# Tuning an antibody Fv against a Eubacteriales protein

The target was a Eubacteriales protein annotated with a prokaryotic membrane lipoprotein lipid attachment site profile, possibly just one domain of it. The modelled site spanned helices, strands and loops, mixing acidic and hydrophobic side chains.

Target sequence: MSCPNCKCNKSKISNDEYEELKEYFKDEIQDYKIVDYIKDNGNHSSYVEVELEDYIVEIEDIDTDNLNLDKVIDALIRNSVK

Starting Fv: VH: EVQLVQSGPELKKPGASVKVSCKASGYTKTRHFLNWVRQAPGQGLEWMGWIFTGTGVTTYADDFKGRFVFSLDTSVSTAYLQISSLKAEDTAVYYCERSGSEGNWGQGTLVTVSS VL: DIQVTQSPSSLSASVGDRVTITCITSTDVFYSMNWYQQKPGKVPKLLISGKNILQPGVPSRFSGSGSGTDFTLTISSLQPEDVATYYCLQPNLPSRTFGQGTKVEIK

Structure prediction before any mutation:
Amino acid sequence: MSCPNCKCNKSKISNDEYEELKEYFKDEIQDYKIVDYIKDNGNHSSYVEVELEDYIVEIEDIDTDNLNLDKVIDALIRNSVK
Amino acid sequence: EVQLVQSGPELKKPGASVKVSCKASGYTKTRHFLNWVRQAPGQGLEWMGWIFTGTGVTTYADDFKGRFVFSLDTSVSTAYLQISSLKAEDTAVYYCERSGSEGNWGQGTLVTVSS
Amino acid sequence: DIQVTQSPSSLSASVGDRVTITCITSTDVFYSMNWYQQKPGKVPKLLISGKNILQPGVPSRFSGSGSGTDFTLTISSLQPEDVATYYCLQPNLPSRTFGQGTKVEIK
């Protein structure tokens, strides 16, 4: 039995709660971009900077390959619920 | 016009419970994160947590996991903060706050806990 | 939760002085800070939001700056009406953290 397309780490919220948060963030996101930087050890790294209406969120643990709005929203939801 | 109107001051004894209300009006977007913020007399602001008004999903700051419970009654556009087993150190002004372009602060609710 | 250390806890300055208030966060990848002003007996007021955006109606003598873990609120020329306590807020998800506050007085 696989866990296809489910976020197995989101056991704290129901699918209905997830969809309500998805619609909220879809409306609140103003922009997002990948920001590249060089760590103190010389290695390259990146994070996603997400601009919301009155604050900015930084997300490091996100797959930036083929980044799209759905991936950004999913990451915001995962980071909004402990 | 957008408003967050909180319930009036409370005087309680240790061990009691209190429920502070925060009623929203005038907002065009009804779904948002509503923050609760505490300020003890002469002290700084403390973020207690938030509740998402679309679903009731909550996050509590580490120091506020336990006796503090956020809830909603969407039928009257009202959020609540309930504090159980009140202690003297719970004496503070409690604010509700909404961020964003429609954001503002409630006027605050003084809760006084004394014997 | 991300820790925020705000300094100084209080300061006293003359009208016209440049005032700086600093907040340091426990994370090295955070690039946004909100700043609030609270006058005695009043609710807090947002002055500066992410990307150091000055809020409508806030005088241009207020500015924010910073990167990484160090963030600064500057009042370029202190005025009598700026007597207040100032707070930074790290606004990231899932939790938010206020600095301890800086009480600003006129000497």

All structures and binding outcomes here were predicted computationally, not measured. H: and L: mark the binder's heavy and light chains, and unprefixed residues belong to the target. Numbering is sequential along each chain rather than following an antibody scheme. "The parent" means the best design at that point.

## Mutant 1

H:Phe33→Leu + H:Ser101→Asn + L:Gly50→Pro was predicted to be deleterious. In the parent, H:Phe33 in CDR-H1 nestled against Leu21, Tyr24, Phe25 and Ser80, H:Ser101 in CDR-H3 hydrogen-bonded to Glu53, and L:Gly50 in CDR-L2 grazed Asp54 and Ile56. The mutant could not be placed reliably, so lost aromatic packing was only one possible cause.

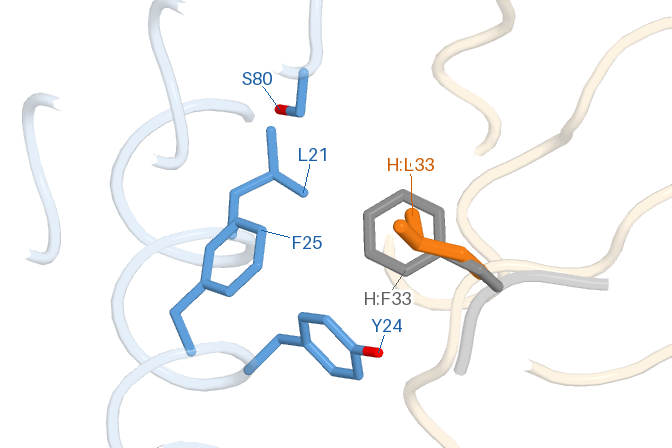
H:Phe33→Leu near Leu21, Tyr24, Phe25 and Ser80, with the old side chain gray, the new one orange and target residues blue. In every panel, a dashed line is a polar contact in that particular model; the text goes by what most predictions agree on, which may be fewer bonds.

## Mutant 2

H:Gly100→Pro, in CDR-H3, was expected to hurt. The glycine backbone had hydrogen-bonded to Asp54. Proline lacks an amide hydrogen and restricts loop shape, either of which might disrupt that bond, but no dependable pose emerged to confirm it.

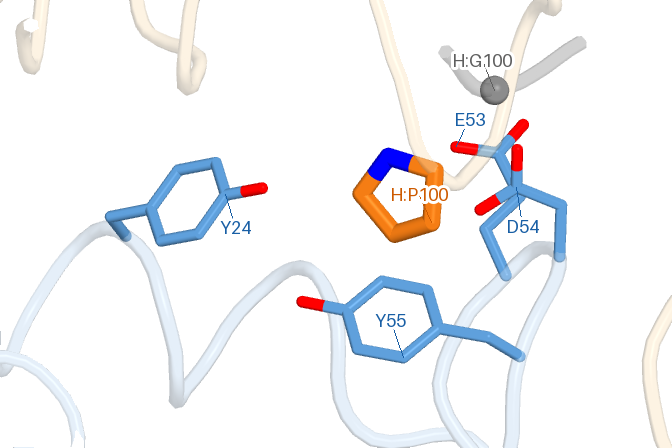
H:Gly100→Pro laid onto the parent's pose, beside Tyr24, Glu53, Asp54 and Tyr55.

## Mutant 3

With L:Tyr31→Asp, predicted affinity decreased sharply. This CDR-L1 tyrosine had rested against Glu58 and hydrogen-bonded to it through the binder backbone. The mutant's placement was uncertain, but a carboxylate beside that glutamate would plausibly be repelled.

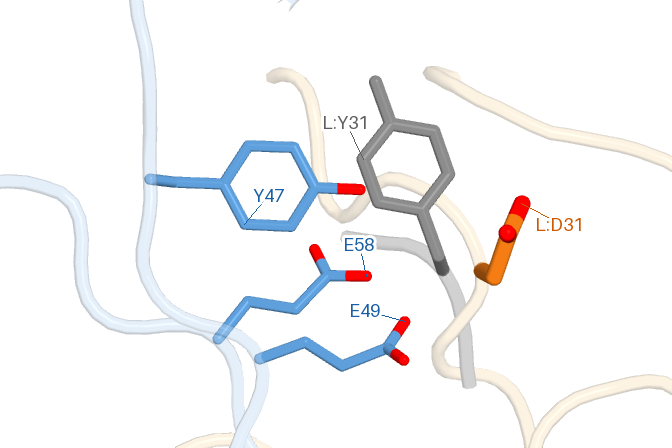
L:Tyr31→Asp with Tyr47, Glu49 and Glu58.

## Mutant 4

H:Thr55→Val, in CDR-H2, was predicted to be beneficial. Both side chains lay against Glu17 and Glu20, so the contacts gave no clear reason. Valine replaces a hydroxyl with a methyl, which may have better suited the glutamates' aliphatic stems. This mutant became the parent.

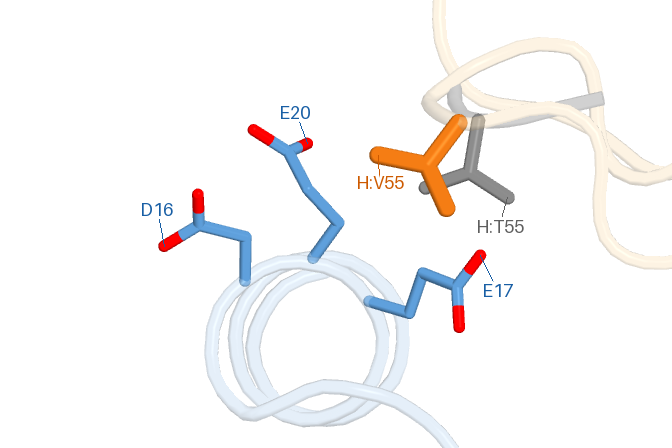
H:Thr55→Val beside Asp16, Glu17 and Glu20.

## Mutant 5

L:Val29→Lys lowered predicted affinity. In this parent, the CDR-L1 valine had no consistent target contact, whereas lysine formed a salt bridge with Glu60. Elsewhere, H:Lys29 gained a salt bridge to Glu53 and the L:Tyr31 backbone bonded to Glu58. These apparent gains left the result unexplained, and the edit was not kept.

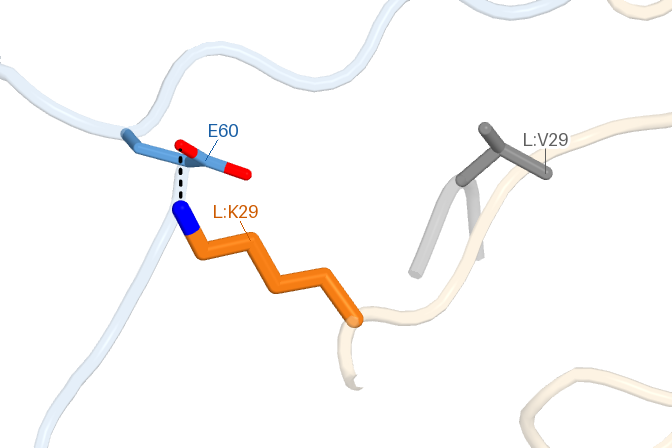
L:Val29→Lys near Glu60, with the old binder laid onto the new pose.

## Mutant 6

H:Lys29→Arg + H:Glu102→Lys + L:Pro94→Ser was expected to hurt. H:Lys29 in CDR-H1 had only brushed Asp27 and Glu28, while arginine formed salt bridges with Glu28 and Glu53. Neither residue at H:102 engaged the target steadily.

In CDR-L3, serine kept the proline's contact with Lys82 but exchanged Ser80 packing for hydrogen bonds to the Asn79 backbone. L:Pro91 also lost Tyr55. Removing a proline may have loosened this loop, though no edit was isolated.

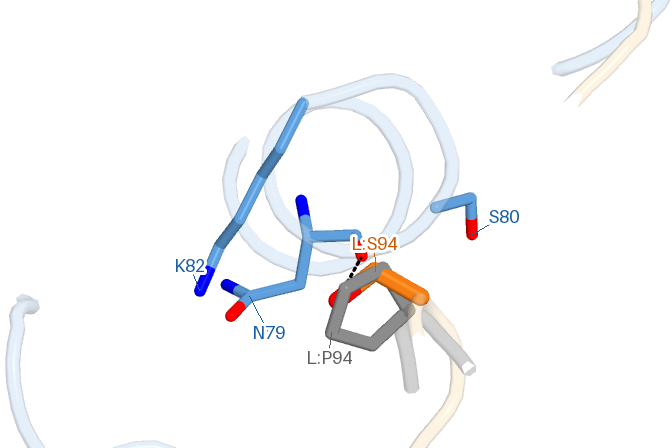
L:Pro94→Ser with Asn79, Ser80 and Lys82.

## Mutant 7

Predicted affinity increased with H:Lys29→Arg + H:Arg31→Lys + L:Tyr31→Lys. H:Arg29 again bridged Glu28 and Glu53, and it also lay against Tyr24 and bonded to its backbone. H:Lys31 preserved the salt bridge to Glu20 and added packing there. L:Lys31 replaced a tyrosine that had no stable contact in this parent, leaning on Ile56 and pairing with Glu58.

New hydrogen bonds also joined H:His32 to Tyr24 and L:Arg96 to Tyr55. Long, positive side chains probably suited these acidic patches, although the credit belonged to the set. All three edits were carried forward.

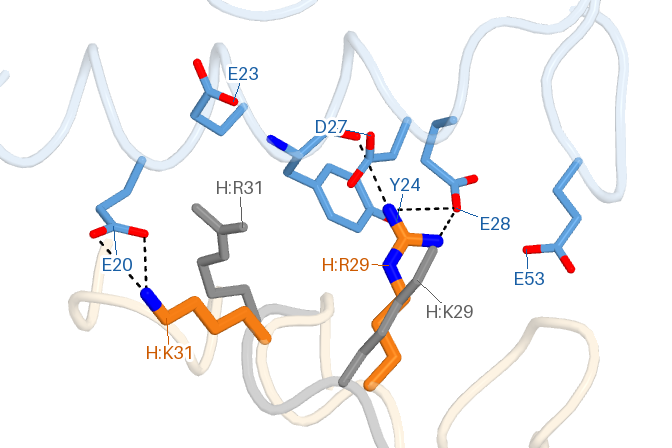
H:Lys29→Arg + H:Arg31→Lys among Glu20, Tyr24, Glu28 and Glu53.

## Mutant 8

H:Phe52→Met was predicted to be strongly deleterious. The CDR-H2 ring had covered Glu20, Leu21 and Tyr24, and methionine no longer reached Glu20. H:His32 also lost its hold on Tyr24, and H:Phe33 lost Leu21. New bonds from the binder backbone to Asp54 and Glu58 did not compensate. The flat, rigid ring seemed to support its neighbours in a way a flexible chain could not.

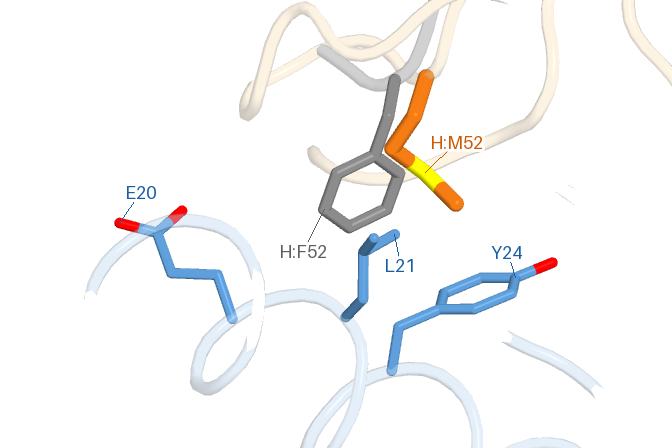
H:Phe52→Met against Glu20, Leu21 and Tyr24.

## Mutant 9

H:Phe33→Trp + H:Phe52→Tyr + H:Thr59→Ile was expected to hurt badly. Tryptophan kept Tyr24 and touched Ser80 but gave up Leu21 and Phe25, while the new tyrosine lost Glu20. Isoleucine, having no hydroxyl, replaced a hydrogen bond to the Ser80 backbone with simple packing. H:His32 also parted from Tyr24, and L:Leu93 from Asn79. The larger rings may have fitted poorly, but their effect could not be separated from the H:59 edit.

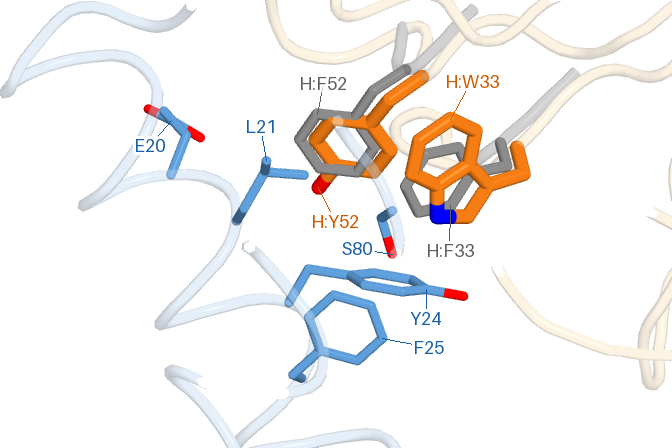
H:Phe33→Trp + H:Phe52→Tyr with Glu20, Leu21, Tyr24, Phe25 and Ser80.

## Mutant 10

Predicted affinity fell steeply with H:Phe33→Leu + L:Gly50→Thr + L:Pro94→Met. Leucine retained only Tyr24. Threonine still bonded to the Asp54 backbone and packed against Asp54 and Tyr55, but the glycine's backbone-to-backbone bond disappeared. Methionine held Asn79 while losing Ser80 and Lys82.

Although L:Phe30 and L:Leu93 gained packing, H:Arg29, H:Lys31 and H:His32 each lost interactions. A poorer fit of CDR-H1 along the helix likely contributed.

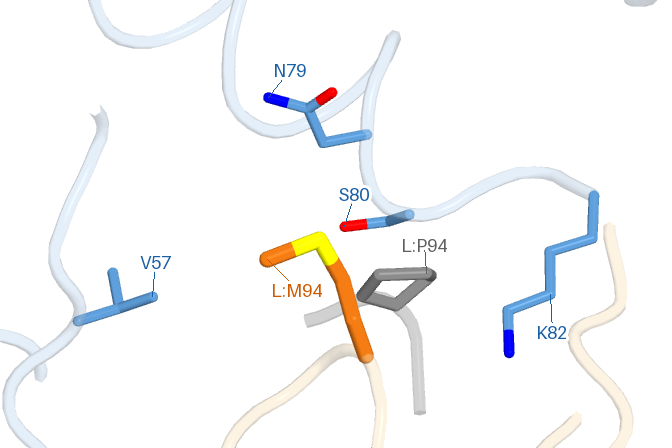
L:Pro94→Met near Val57, Asn79, Ser80 and Lys82.

## Mutant 11

L:Ser32→Thr + L:Gly50→Ala + L:Pro91→Ala was predicted to be deleterious. Threonine touched Ile56 but lost the serine's bond to that residue's backbone and its packing on Tyr55. L:Ala50 lost the backbone bond to Asp54, and L:Ala91 no longer reached Tyr55. The salt bridge from L:Lys31 to Glu58 also went, though L:Asn92 gained a bond to the Glu58 backbone. Together, these modest swaps apparently disturbed a close fit.

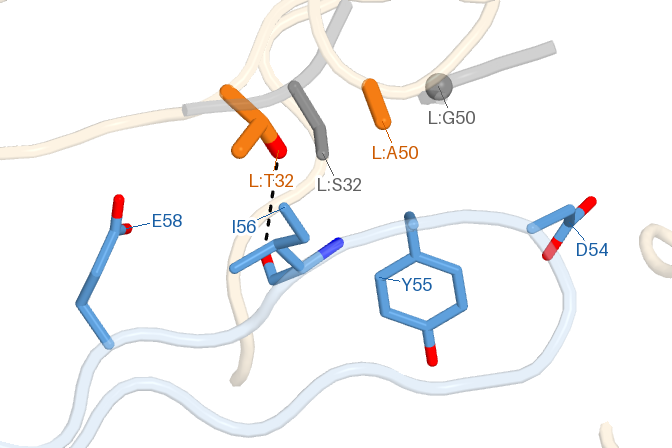
L:Ser32→Thr + L:Gly50→Ala beside Asp54, Tyr55, Ile56 and Glu58.

## Mutant 12

H:Arg29→Tyr + L:Gly50→Phe + L:Pro94→Thr brought a large decrease in predicted affinity. Neutral tyrosine kept none of the arginine's interactions with Tyr24, Glu28 and Glu53. Phenylalanine lay across Glu53, Asp54 and Ile56 without the glycine's backbone bond, and threonine merely skimmed Asn79.

The binder shifted, gaining bonds to Tyr55 and Ile56 but separating H:Lys31 from Glu20. Lost charge pairing and added bulk at L:50 were both plausible causes.

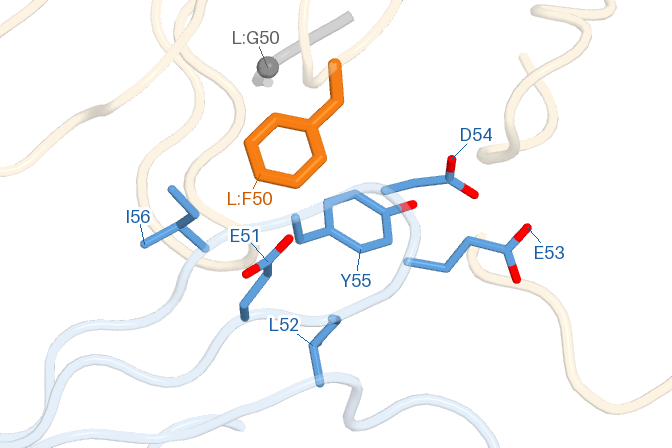
L:Gly50→Phe along the target stretch from Glu51 to Ile56.

## Mutant 13

H:Phe52→Leu + L:Ser32→Arg + L:Pro91→Thr was expected to hurt severely. In the parent, H:Phe52 covered Glu20, Leu21 and Tyr24, both light-chain residues touched Tyr55, and L:Ser32 bonded to the Ile56 backbone. The mutant had no trustworthy pose, so a missing ring and crowding by arginine remained guesses.

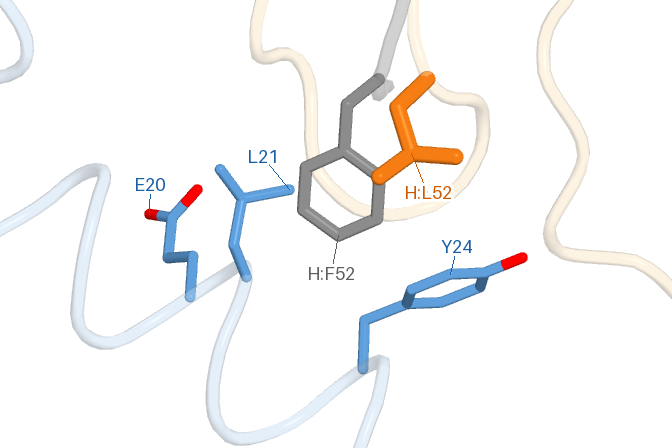
H:Phe52→Leu with Glu20, Leu21 and Tyr24.

## Mutant 14

L:Val29→Lys, now made on mutant 7, was predicted to be deleterious. Valine had made only glancing contact with Glu58 and Glu60. Lysine bonded to Tyr37 and rested on Glu60 without forming a salt bridge. Meanwhile, L:Lys51 lost its salt bridge to Glu51 and its bond to the Leu52 backbone. Those losses may have outweighed new bonds from H:Trp50 to Ser80 and from L:Ser49 to Asp54.

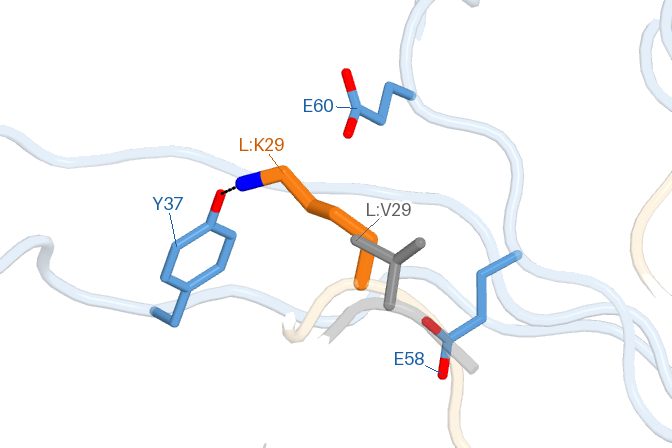
L:Val29→Lys near Tyr37, Glu58 and Glu60.

## Mutant 15

L:Val29→Lys + L:Phe30→Ile + L:Pro91→Met was expected to help. Here the lysine formed salt bridges with both Glu58 and Glu60. L:Ile30 had no lasting contact where phenylalanine had grazed Glu58, and L:Met91 kept the proline's packing on Tyr55.

Because the lysine alone was unfavorable on the same parent, one or both companion edits evidently mattered, perhaps by letting CDR-L1 present the charge better. All three were kept.

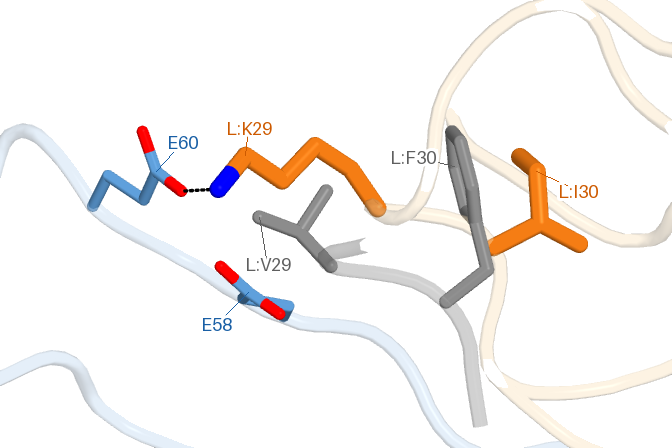
L:Val29→Lys + L:Phe30→Ile beside Glu58 and Glu60.

## Mutant 16

Predicted affinity decreased with H:Val55→Glu + H:Ser101→His + L:Arg96→Gln. Glutamate kept the packing on Glu17 and Glu20 and added a backbone hydrogen bond, but put negative charge next to Glu20. Histidine preserved the bond to Glu53 and packed against it. Glutamine lost the arginine's hold on Tyr55, and L:Lys31 lost Tyr47. Repulsion and the lost tyrosine contacts could each have contributed.

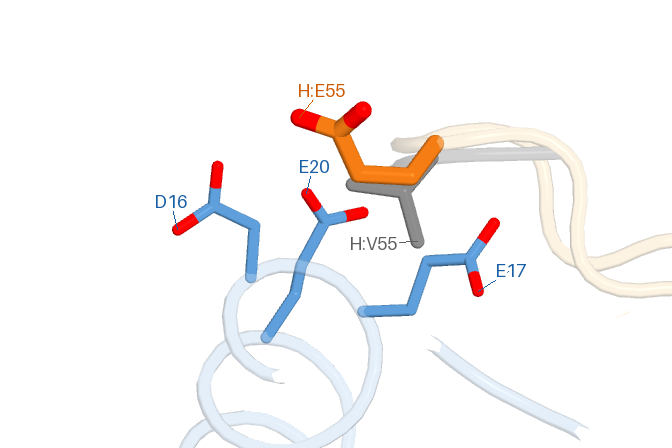
H:Val55→Glu with Asp16, Glu17 and Glu20.

## The final design

Mutant 15 was the best overall, with a confidently modelled interface and far better predicted binding than the start. It carried H:Lys29→Arg + H:Arg31→Lys + H:Thr55→Val + L:Val29→Lys + L:Phe30→Ile + L:Tyr31→Lys + L:Pro91→Met.

Final Fv: VH: EVQLVQSGPELKKPGASVKVSCKASGYTRTKHFLNWVRQAPGQGLEWMGWIFTGVGVTTYADDFKGRFVFSLDTSVSTAYLQISSLKAEDTAVYYCERSGSEGNWGQGTLVTVSS VL: DIQVTQSPSSLSASVGDRVTITCITSTDKIKSMNWYQQKPGKVPKLLISGKNILQPGVPSRFSGSGSGTDFTLTISSLQPEDVATYYCLQMNLPSRTFGQGTKVEIK

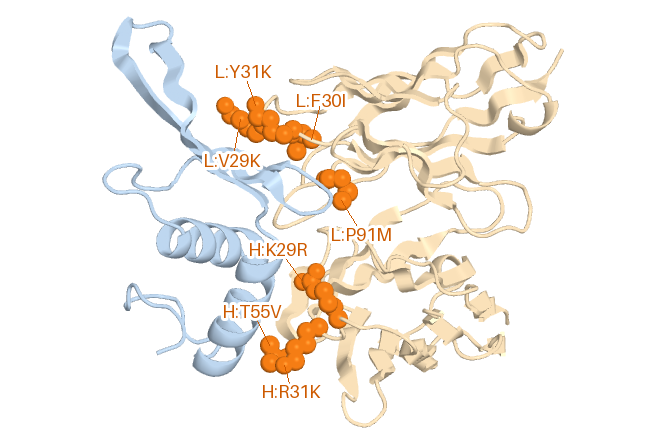
The final complex, with the target pale blue, the binder pale orange and side chains that differ from the start as orange spheres.

## What this target wants from a binder

The predictions favored phenylalanines at H:33 and H:52 over the helical patch of Leu21, Tyr24 and Phe25, with the most direct evidence at H:52. Nearby, they preferred a small, nonpolar valine at H:55.

The acidic surroundings were best matched by long, positive side chains: H:Arg29 at Glu28 and Glu53, H:Lys31 at Glu20, L:Lys31 at Glu58 and L:Lys51 at Glu51. L:Lys29 was favored only alongside L:Ile30 and L:Met91, so added charge needed the right setting.

From Asp54 to Ile56, the models favored small residues that allowed close hydrogen bonding, namely H:Gly100, L:Gly50 and L:Ser32, with L:Met91 and L:Arg96 against Tyr55. H:Thr59, L:Leu93 and L:Pro94 held the region around Ser80.

The predictions argued against acidic residues at L:31 or H:55, proline at H:100, added bulk at L:50, and replacing H:Phe33, H:Phe52 or L:Pro94. Of these warnings, only those at L:31, H:100 and H:52 were backed by single edits, so the others were less certain.